# Tuning a minibinder against a glycerophosphodiester phosphodiesterase

The target is a glycerophosphodiester phosphodiesterase family protein from Eubacteriales, possibly just one domain of it. The binder is a 74-residue miniprotein. All structures and effects described here come from computation, not experiment.

Target sequence: MGDTKIWAHRGASEYAPENTLEAFELAVAQGADGVELDVQLTKDGELVVIHDETIDRTSNGRGNVIEYTLKELKNFNFNCSNPNYVYAEIPTLKEVYELLKPTNLIINVELKTGIIFYEGIEEKVLKLSKDMDFEDRVIYSSFNHYTIKKIKELNNKARTGLLYCDGWIGILEYAKN

Starting design: EHVFYLTIGDLDVDADIEEHGENVYLRVETPDGDTLRFDFPLEMVENPRFQELIAQRIKMKTGKEVEVDLRVEQ

A model of the two together, with the target as the first chain:
């Protein structure tokens, strides 16, 4: 109990639509110690929280995240066709930081840079974390080694994690901090 | 069918609440015209920690500390 941390992957995603404020709220209420989430960029450069490069699986829309503005994305229903959820928006990372700021949760922010190389995403995530005083609350992770090296070059105090394709992750090591 | 009572102290807000599936959908319109949406399991209605989260989201949007009292009868 004291040494084990409970991480909610994309929030409380077994019940609520993954990567939504609803999933993160539920994870907090259920006593998670941290949440994991995925970030991508919109056409207009906004940081949004979504796992896939497309919106097809988690919303009532179709197409690539990078081809929509934030305003356009907010018009889709990201309830993952979950019969218990009437409507859910795609969150921005800023909205998640706002939600979690009064809590003690740590956030594992996974940068999705393995398929689309989002120019400037590392700088944007680091700047948002700094502007919102979240730097001590965030662990930056990626399967892309270059992304992790760039984050450390931009902020040598950043906590980072390299993710492995075989499913093993070192989140517990980073959560000790 | 359930009957809900919602009080959000000292803040002039419009609120709608309804059941959907196993969940409750709550919409709160703030005085500044922002809309806050909450969708959560019915079992969380009287959960104090969850009501604190509702209050915290309201505080983050309005700057106002409020007490949320959400109850269900039947």
């Amino acid at each position: 109990m004291g040494d084990t941390k409970i991480w909610a992957h994309r929030g409380a995603s077994e019940y609520a639509p993954e990567n939504t404020l609803e999933a993160f709220e539920l994870a907090v209420a259920q006593g998670a110690d941290g949440v994991e989430l995925d970030v991508q960029l919109t056409k207009d450069g906004e940081l949004v929280v979504i796992h896939d490069e497309t919106i097809d699986r988690t919303s009532n829309g179709r197409g690539n995240v990078i081809e929509y503005t934030l305003k356009e994305l907010k018009n889709f229903n990201f309830n993952c066709s979950n019969p218990n959820y009437v409507y859910a928006e795609i969150p921005t990372l800023k909205e998640v930081y706002e939600l979690l700021k009064p809590t003690n949760l740590i956030i594992n922010v996974e940068l999705k840079t393995g398929i689309i190389f989002y120019e400037g995403i590392e700088e944007k995530v680091l700047k948002l974390s700094k502007d919102m005083d979240f730097e001590d609350r965030v662990i930056y992770s990626s399967f892309n080694h270059y992304t992790i090296k760039k984050i450390k070059e931009l902020n040598n105090k950043a906590r980072t994690g390299l993710l492995y394709c075989d499913g093993w992750i070192g989140i517990l090591e980073y959560a000790k901090n | 069918e359930h009957v809900f009572y919602l009080t959000i102290g000292d803040l002039d807000v419009d609120a709608d609440i309804e059941e959907h599936g196993e969940n409750v959908y709550l919409r709160v319109e703030t005085p500044d015209g922002d809309t806050l949406r909450f969708d959560f399991p019915l079992e969380m209605v009287e959960n104090p920690r969850f009501q604190e989260l509702i209050a915290q989201r309201i505080k983050m949007k309005t700057g106002k500390e409020v007490e949320v009292d959400l109850r269900v009868e039947q």

The starting design sits across two neighboring regions of the target. The binder's first helix lays R49, F50, L53, Q56, R57 and M60 against a helical surface that includes target E25, V28, A29, E98 and L99, with R57 forming a salt bridge to E25. Binder P41 and M44 touch target L26. Alongside, the binder's sheet meets the target loop around N84 to Y87, where binder H20, N23 and D39 hydrogen-bond to the backbone.

Each candidate is built on the best design so far and compared with it.

## 1. L53Q + R57K

With L53Q + R57K, predicted affinity falls sharply. Binder L53 originally rests on target E25 and V28, while R57 pairs with E25 and leans on L99. The candidate has no reliable pose, so its new contacts are unknown. Glutamine is more polar than leucine, and lysine has fewer hydrogen-bond donors than arginine, but either change could be responsible.

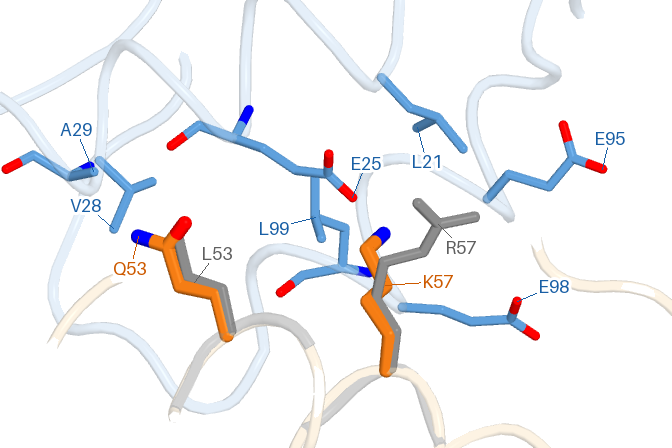
L53Q + R57K laid onto the earlier pose near target E25, V28 and L99, with old side chains gray, new ones orange and target residues blue. These views use one predicted model apiece and draw its polar contacts as dashes; the discussion ignores those that don't recur across predictions.

## 2. N23G + D39N + M44L

The modelled interaction gets much weaker with N23G + D39N + M44L, and no dependable pose emerges. Binder N23 had been hydrogen-bonding to target Y15 and the N84 backbone, D39 to the V86 backbone, and M44 touching L26. Glycine removes a side chain outright and asparagine removes a charge, so the hold on the target loop may suffer twice.

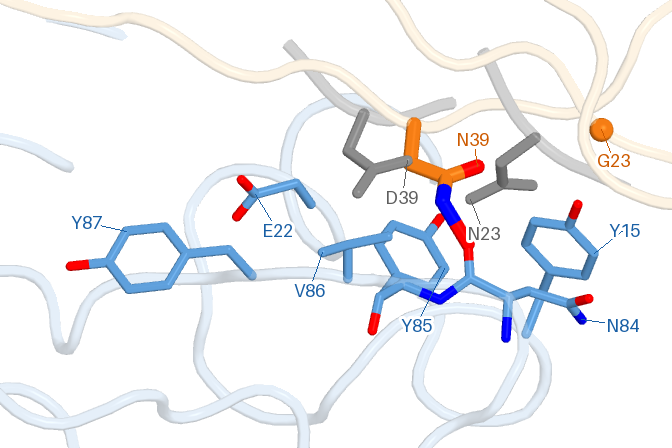
D39N and N23G beside target Y15, N84, Y85 and V86.

## 3. E22I + R37F + Q56L

E22I + R37F + Q56L brings a steep fall in predicted affinity. In the starting design, the backbone of binder E22 bonds to target N84, R37 lies against Y87, and Q56 against P102. All become hydrophobic, which could be unsuitable at partly exposed positions, though the pose is too uncertain to show what happens.

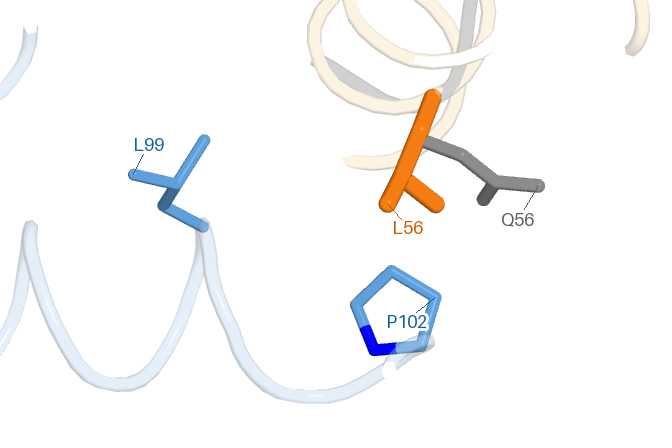
Q56L placed on the earlier pose, next to target L99 and P102.

## 4. G21N + N23H

For G21N + N23H, the modelled interaction gets weaker. Binder G21 only grazes target N84, whereas N23 bonds to Y15 and the N84 backbone. Histidine may not reproduce those bonds, or the turn may need glycine's flexibility. Without a trustworthy pose, both explanations stay open, and the starting design remains the best design so far.

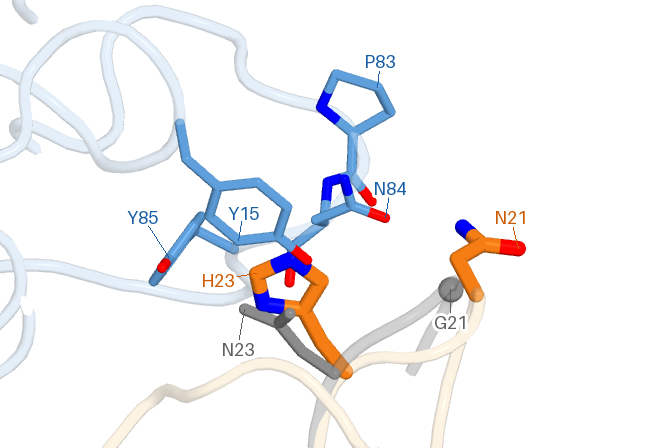
N23H + G21N overlaid on the earlier pose, with target Y15, P83, N84 and Y85.

## 5. F50M + L53M

Predicted affinity rises sharply with F50M + L53M. Binder F50 touched target E25 and A29, and M50 now rests on L26 and A29. M53 keeps the leucine's contacts with target E25 and V28 and also reaches L99 and T103, spanning the two target helices. Binder N47 and R49 gain hydrogen bonds to the target A29 backbone, while H20 loses its packing against N84.

Flexible, unbranched methionines plausibly let the helix settle more snugly on this surface. The credit belongs to the pair, and both are carried forward.

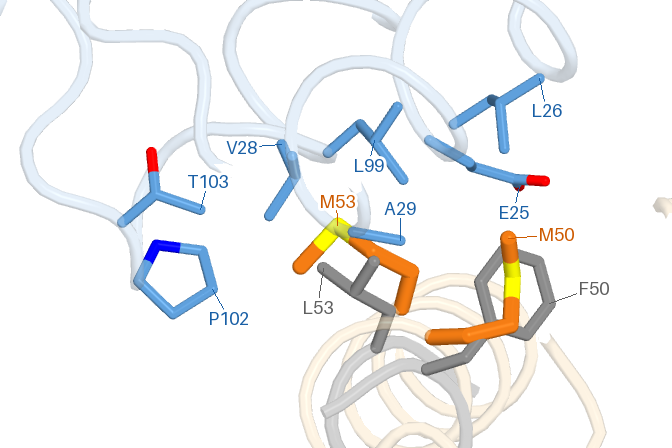
L53M + F50M among target E25, L26, V28, A29, L99 and T103.

## 6. Y25K + M44A

Y25K + M44A leaves predicted affinity about the same. Binder K25 touches target V86 as the tyrosine did, but A44 no longer reaches L26. Elsewhere, binder N23 picks up bonds to target Y15 and the N84 backbone, and R49 loses one to V28. Either these changes offset each other or neither original side chain is crucial. The substitutions are not kept.

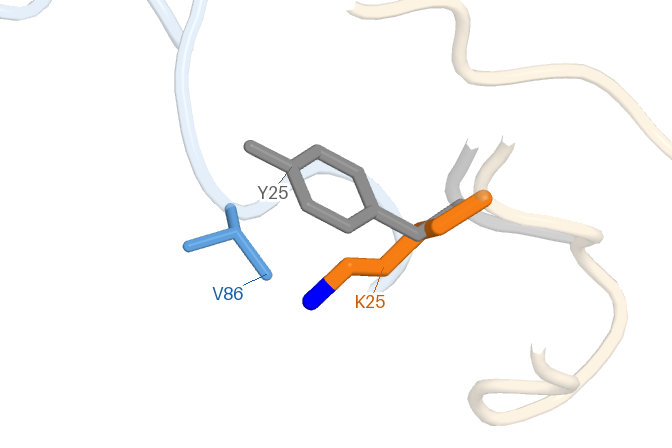
Y25K next to target V86.

## 7. D39N + R49K + M53L

A large drop in predicted affinity follows D39N + R49K + M53L, and the pose becomes unreliable. The substitutions disturb binder D39's site on the target loop, R49's bonds to the backbone of target V28 and A29, and M53's reach to L99 and T103. D39N also appeared in candidate 2, which makes it a suspect, but it has company both times.

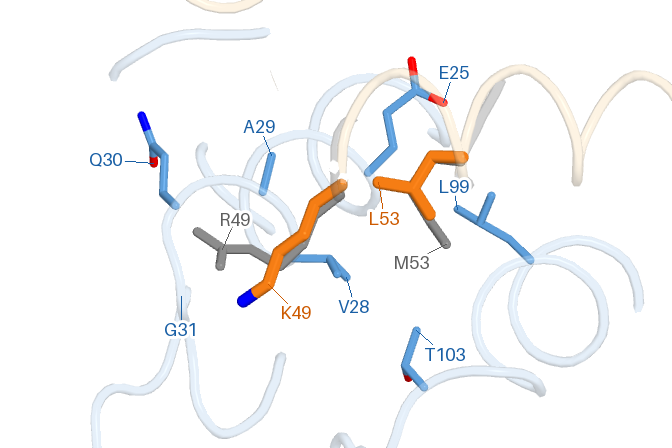
M53L and R49K near target V28, A29, L99 and T103.

## 8. M50F + M53H

The modelled interaction becomes far weaker with M50F + M53H. Rigid rings replace the binder methionines that covered target L26, V28, A29 and L99, and no convincing pose results. The starting design held a pose with F50, so suspicion leans toward the polar histidine, or toward crowding between the two rings.

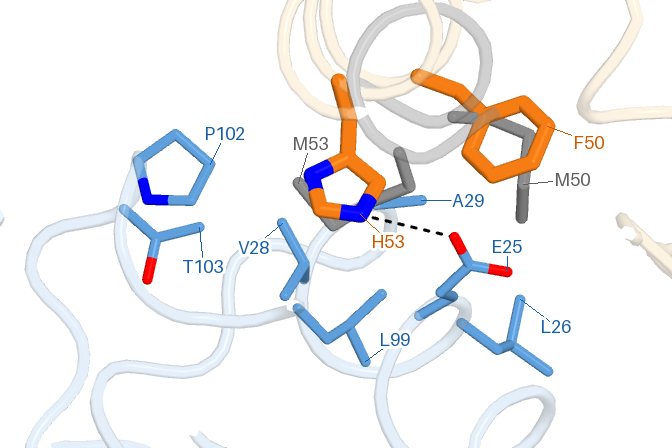
M53H + M50F facing target E25, L26, V28, A29 and L99.

## 9. Y5L + M53R

With Y5L + M53R, predicted affinity falls a long way. Binder R53 forms a salt bridge with target E25 and bonds to the L99 backbone, but gives up methionine's packing on V28, L99 and T103. Binder H20 and E22 gain contacts with the target loop, while Y25, N47 and R49 lose some of theirs.

The new polar bonds may not repay the cost of putting a charge in a largely hydrophobic spot. Binder position 5 has no steady target contact either way, though it could affect the fold.

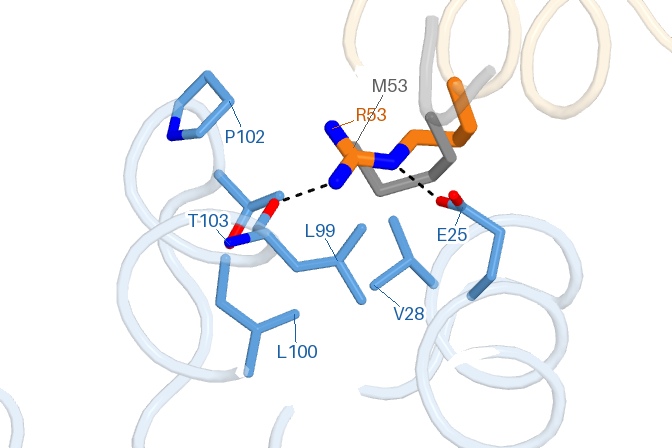
M53R with target E25, V28, L99 and T103.

## 10. I17V + E67T

I17V + E67T makes the modelled interaction stronger, and both substitutions are kept. Neither binder position, one in a strand and one in a loop, steadily touches the target before or after. The contacts do not explain the gain, which may come indirectly through the binder's own structure.

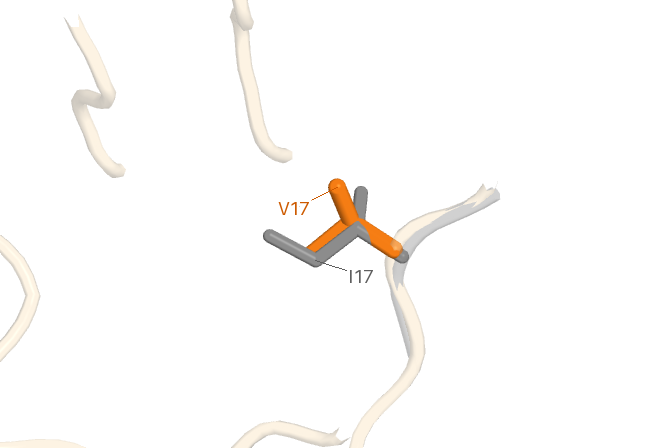
I17V, with no target residue close enough to be drawn.

## 11. V3S + F38N + E52Q

Predicted affinity rises with V3S + F38N + E52Q. Binder F38 only skimmed target E25, whereas N38 hydrogen-bonds to it, an amide being a natural partner for a carboxylate. Q52 just brushes target P102, and removing its negative charge may help near an acidic surface. Position 3 remains out of steady contact.

Binder R37 also gains packing on target Y87, while R57 loses packing on E25 but keeps the salt bridge. The N38 bond is the most visible explanation, though it is not isolated. All three substitutions join the best design so far.

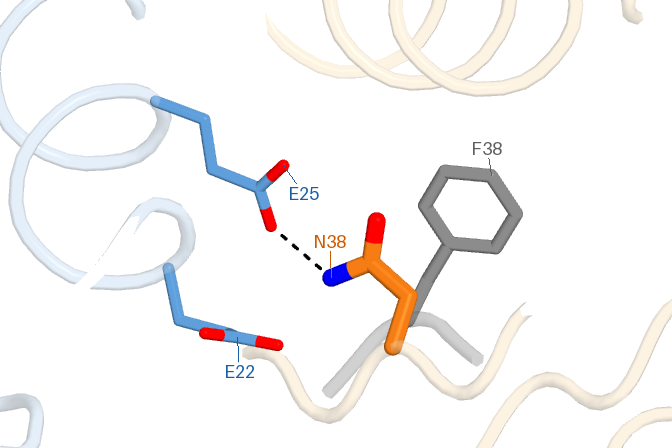
F38N beside target E22 and E25.

## 12. Y25M + M60K

The modelled interaction gets much weaker with Y25M + M60K. Binder M60 lay across target E95, E98 and L99. K60 makes a salt bridge to E98 but lets go of E95 and L99, and M25 scarcely reaches V86. Binder R37, N47 and Q56 lose contacts too. As in candidate 9, a new charge pair may be poor compensation for lost packing, although Y25M could share the blame.

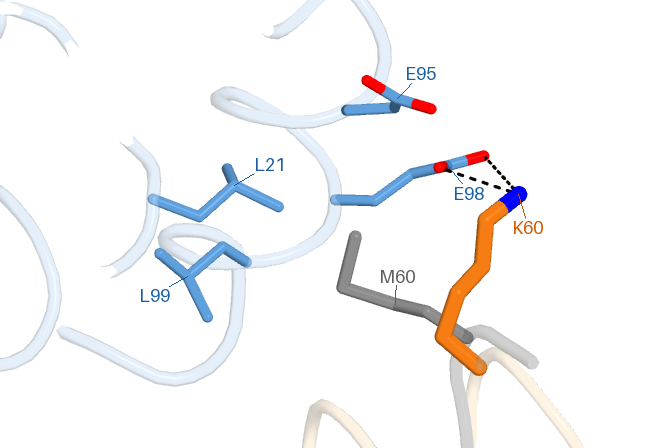
M60K near target E95, E98 and L99.

## 13. H20F + R37Q + R49Q

Predicted affinity holds roughly level with H20F + R37Q + R49Q. Binder F20 loses histidine's bond to the target N84 backbone and its contact with V86. Q37 still lies against Y87, but Q49 only grazes V28 and A29, whose backbone the arginine bonded to. So much lost contact at so little cost suggests these side chains are secondary. The candidate is not adopted.

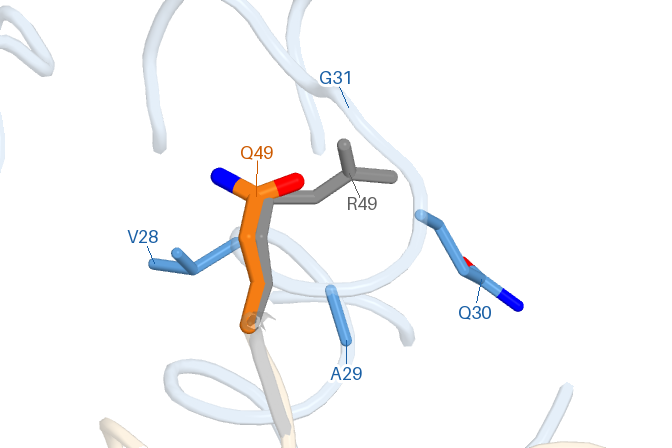
R49Q beside target V28, A29, Q30 and G31.

## 14. H20V + P41V + R57F

H20V + P41V + R57F sends predicted affinity down steeply, leaving no credible pose. Binder H20 met the target loop, P41 touched L26, and R57 lay on L21 and L99 while forming salt bridges with E22 and E25. Phenylanine cannot pair with those acids. Since candidate 13 tolerated losing H20, R57F and P41V are the likelier causes.

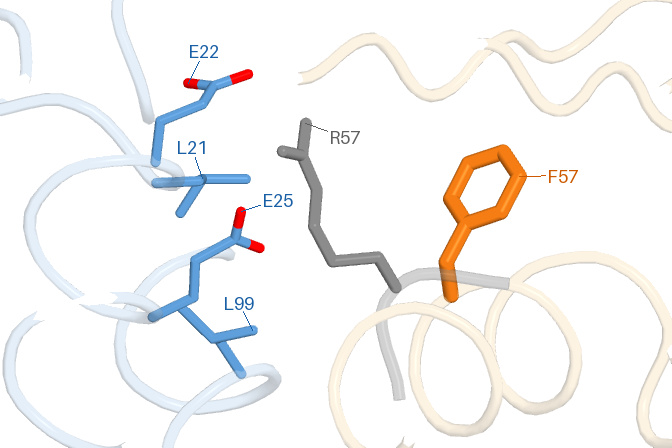
R57F set onto the earlier pose, among target L21, E22, E25 and L99.

## 15. R49K + M53Q

After R49K + M53Q, the modelled interaction is essentially unchanged. Binder K49 rests on target V28 and A29 without arginine's backbone bonds. Q53 loses T103 but still lies along E25, V28 and L99, and adds a bond to the L99 backbone.

Glutamine is neutral and close to methionine in shape, which may be why it fits. Its tolerance here points toward R57K in candidate 1, although the surrounding sequence differs. Neither substitution is retained.

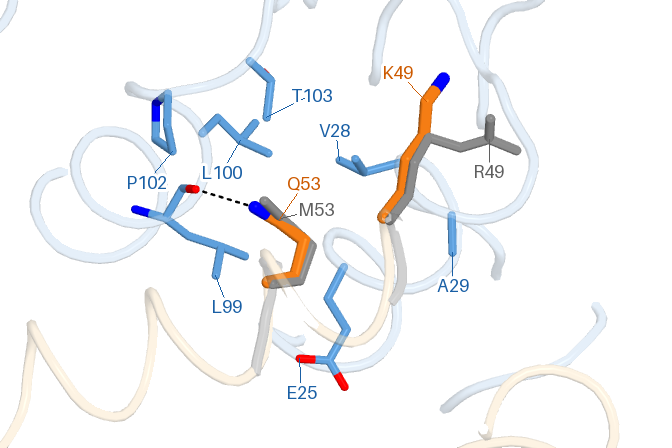
M53Q + R49K against target E25, V28, A29, L99 and T103.

## 16. F40E + M60Q

Predicted affinity falls heavily with F40E + M60Q, and the pose cannot be trusted. Glutamine may be a poor stand-in for binder M60 against target E95, E98 and L99. Binder F40 hardly contacts target Y85, but if it supports the binder's core, a charge there could upset the fold. The two effects cannot be separated.

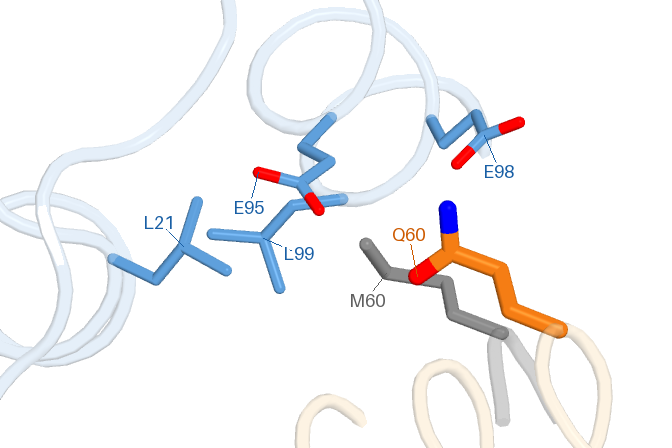
M60Q superimposed on the earlier pose, with target L21, E95, E98 and L99.

## The best design

Candidate 11 is the best overall, carrying V3S + I17V + F38N + F50M + E52Q + L53M + E67T. Its interface is confidently modelled, and its predicted affinity is far above that of the starting design.

Final design: EHSFYLTIGDLDVDADVEEHGENVYLRVETPDGDTLRNDFPLEMVENPRMQQMIAQRIKMKTGKEVTVDLRVEQ

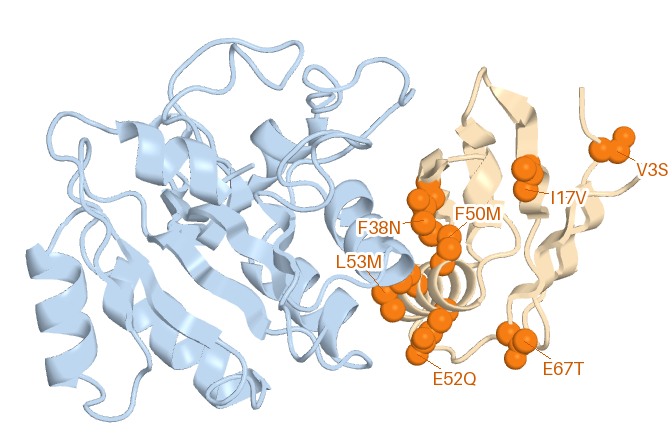
The final complex, with the target pale blue, the binder pale orange and the side chains that differ from the start as orange spheres.

## What this target wants

The predictions favor flexible, uncharged side chains along the binder helix. Methionines at 50 and 53 together give the largest gain, covering target L26, V28, A29 and L99. Glutamine is tolerated at 53 in the later background, while candidates with histidine or arginine there fare badly. Methionine is also favored at 60, against target E95, E98 and L99.

Around that packing, the target's acids appear to want well-placed polar partners: binder R57 for E22 and E25, and N38 for E25. At the target loop, the predictions favor keeping binder D39 by the V86 backbone and leaving G21 and N23 alone. Binder positions 20, 25, 37, 44 and 49 look more forgiving, each accepting at least one replacement.

The main things to avoid are trading methionine packing for a salt bridge, replacing R57 or D39, and putting a charge at binder position 40. Every candidate here changes several residues at once, so these preferences remain inferences from the modelled outcomes.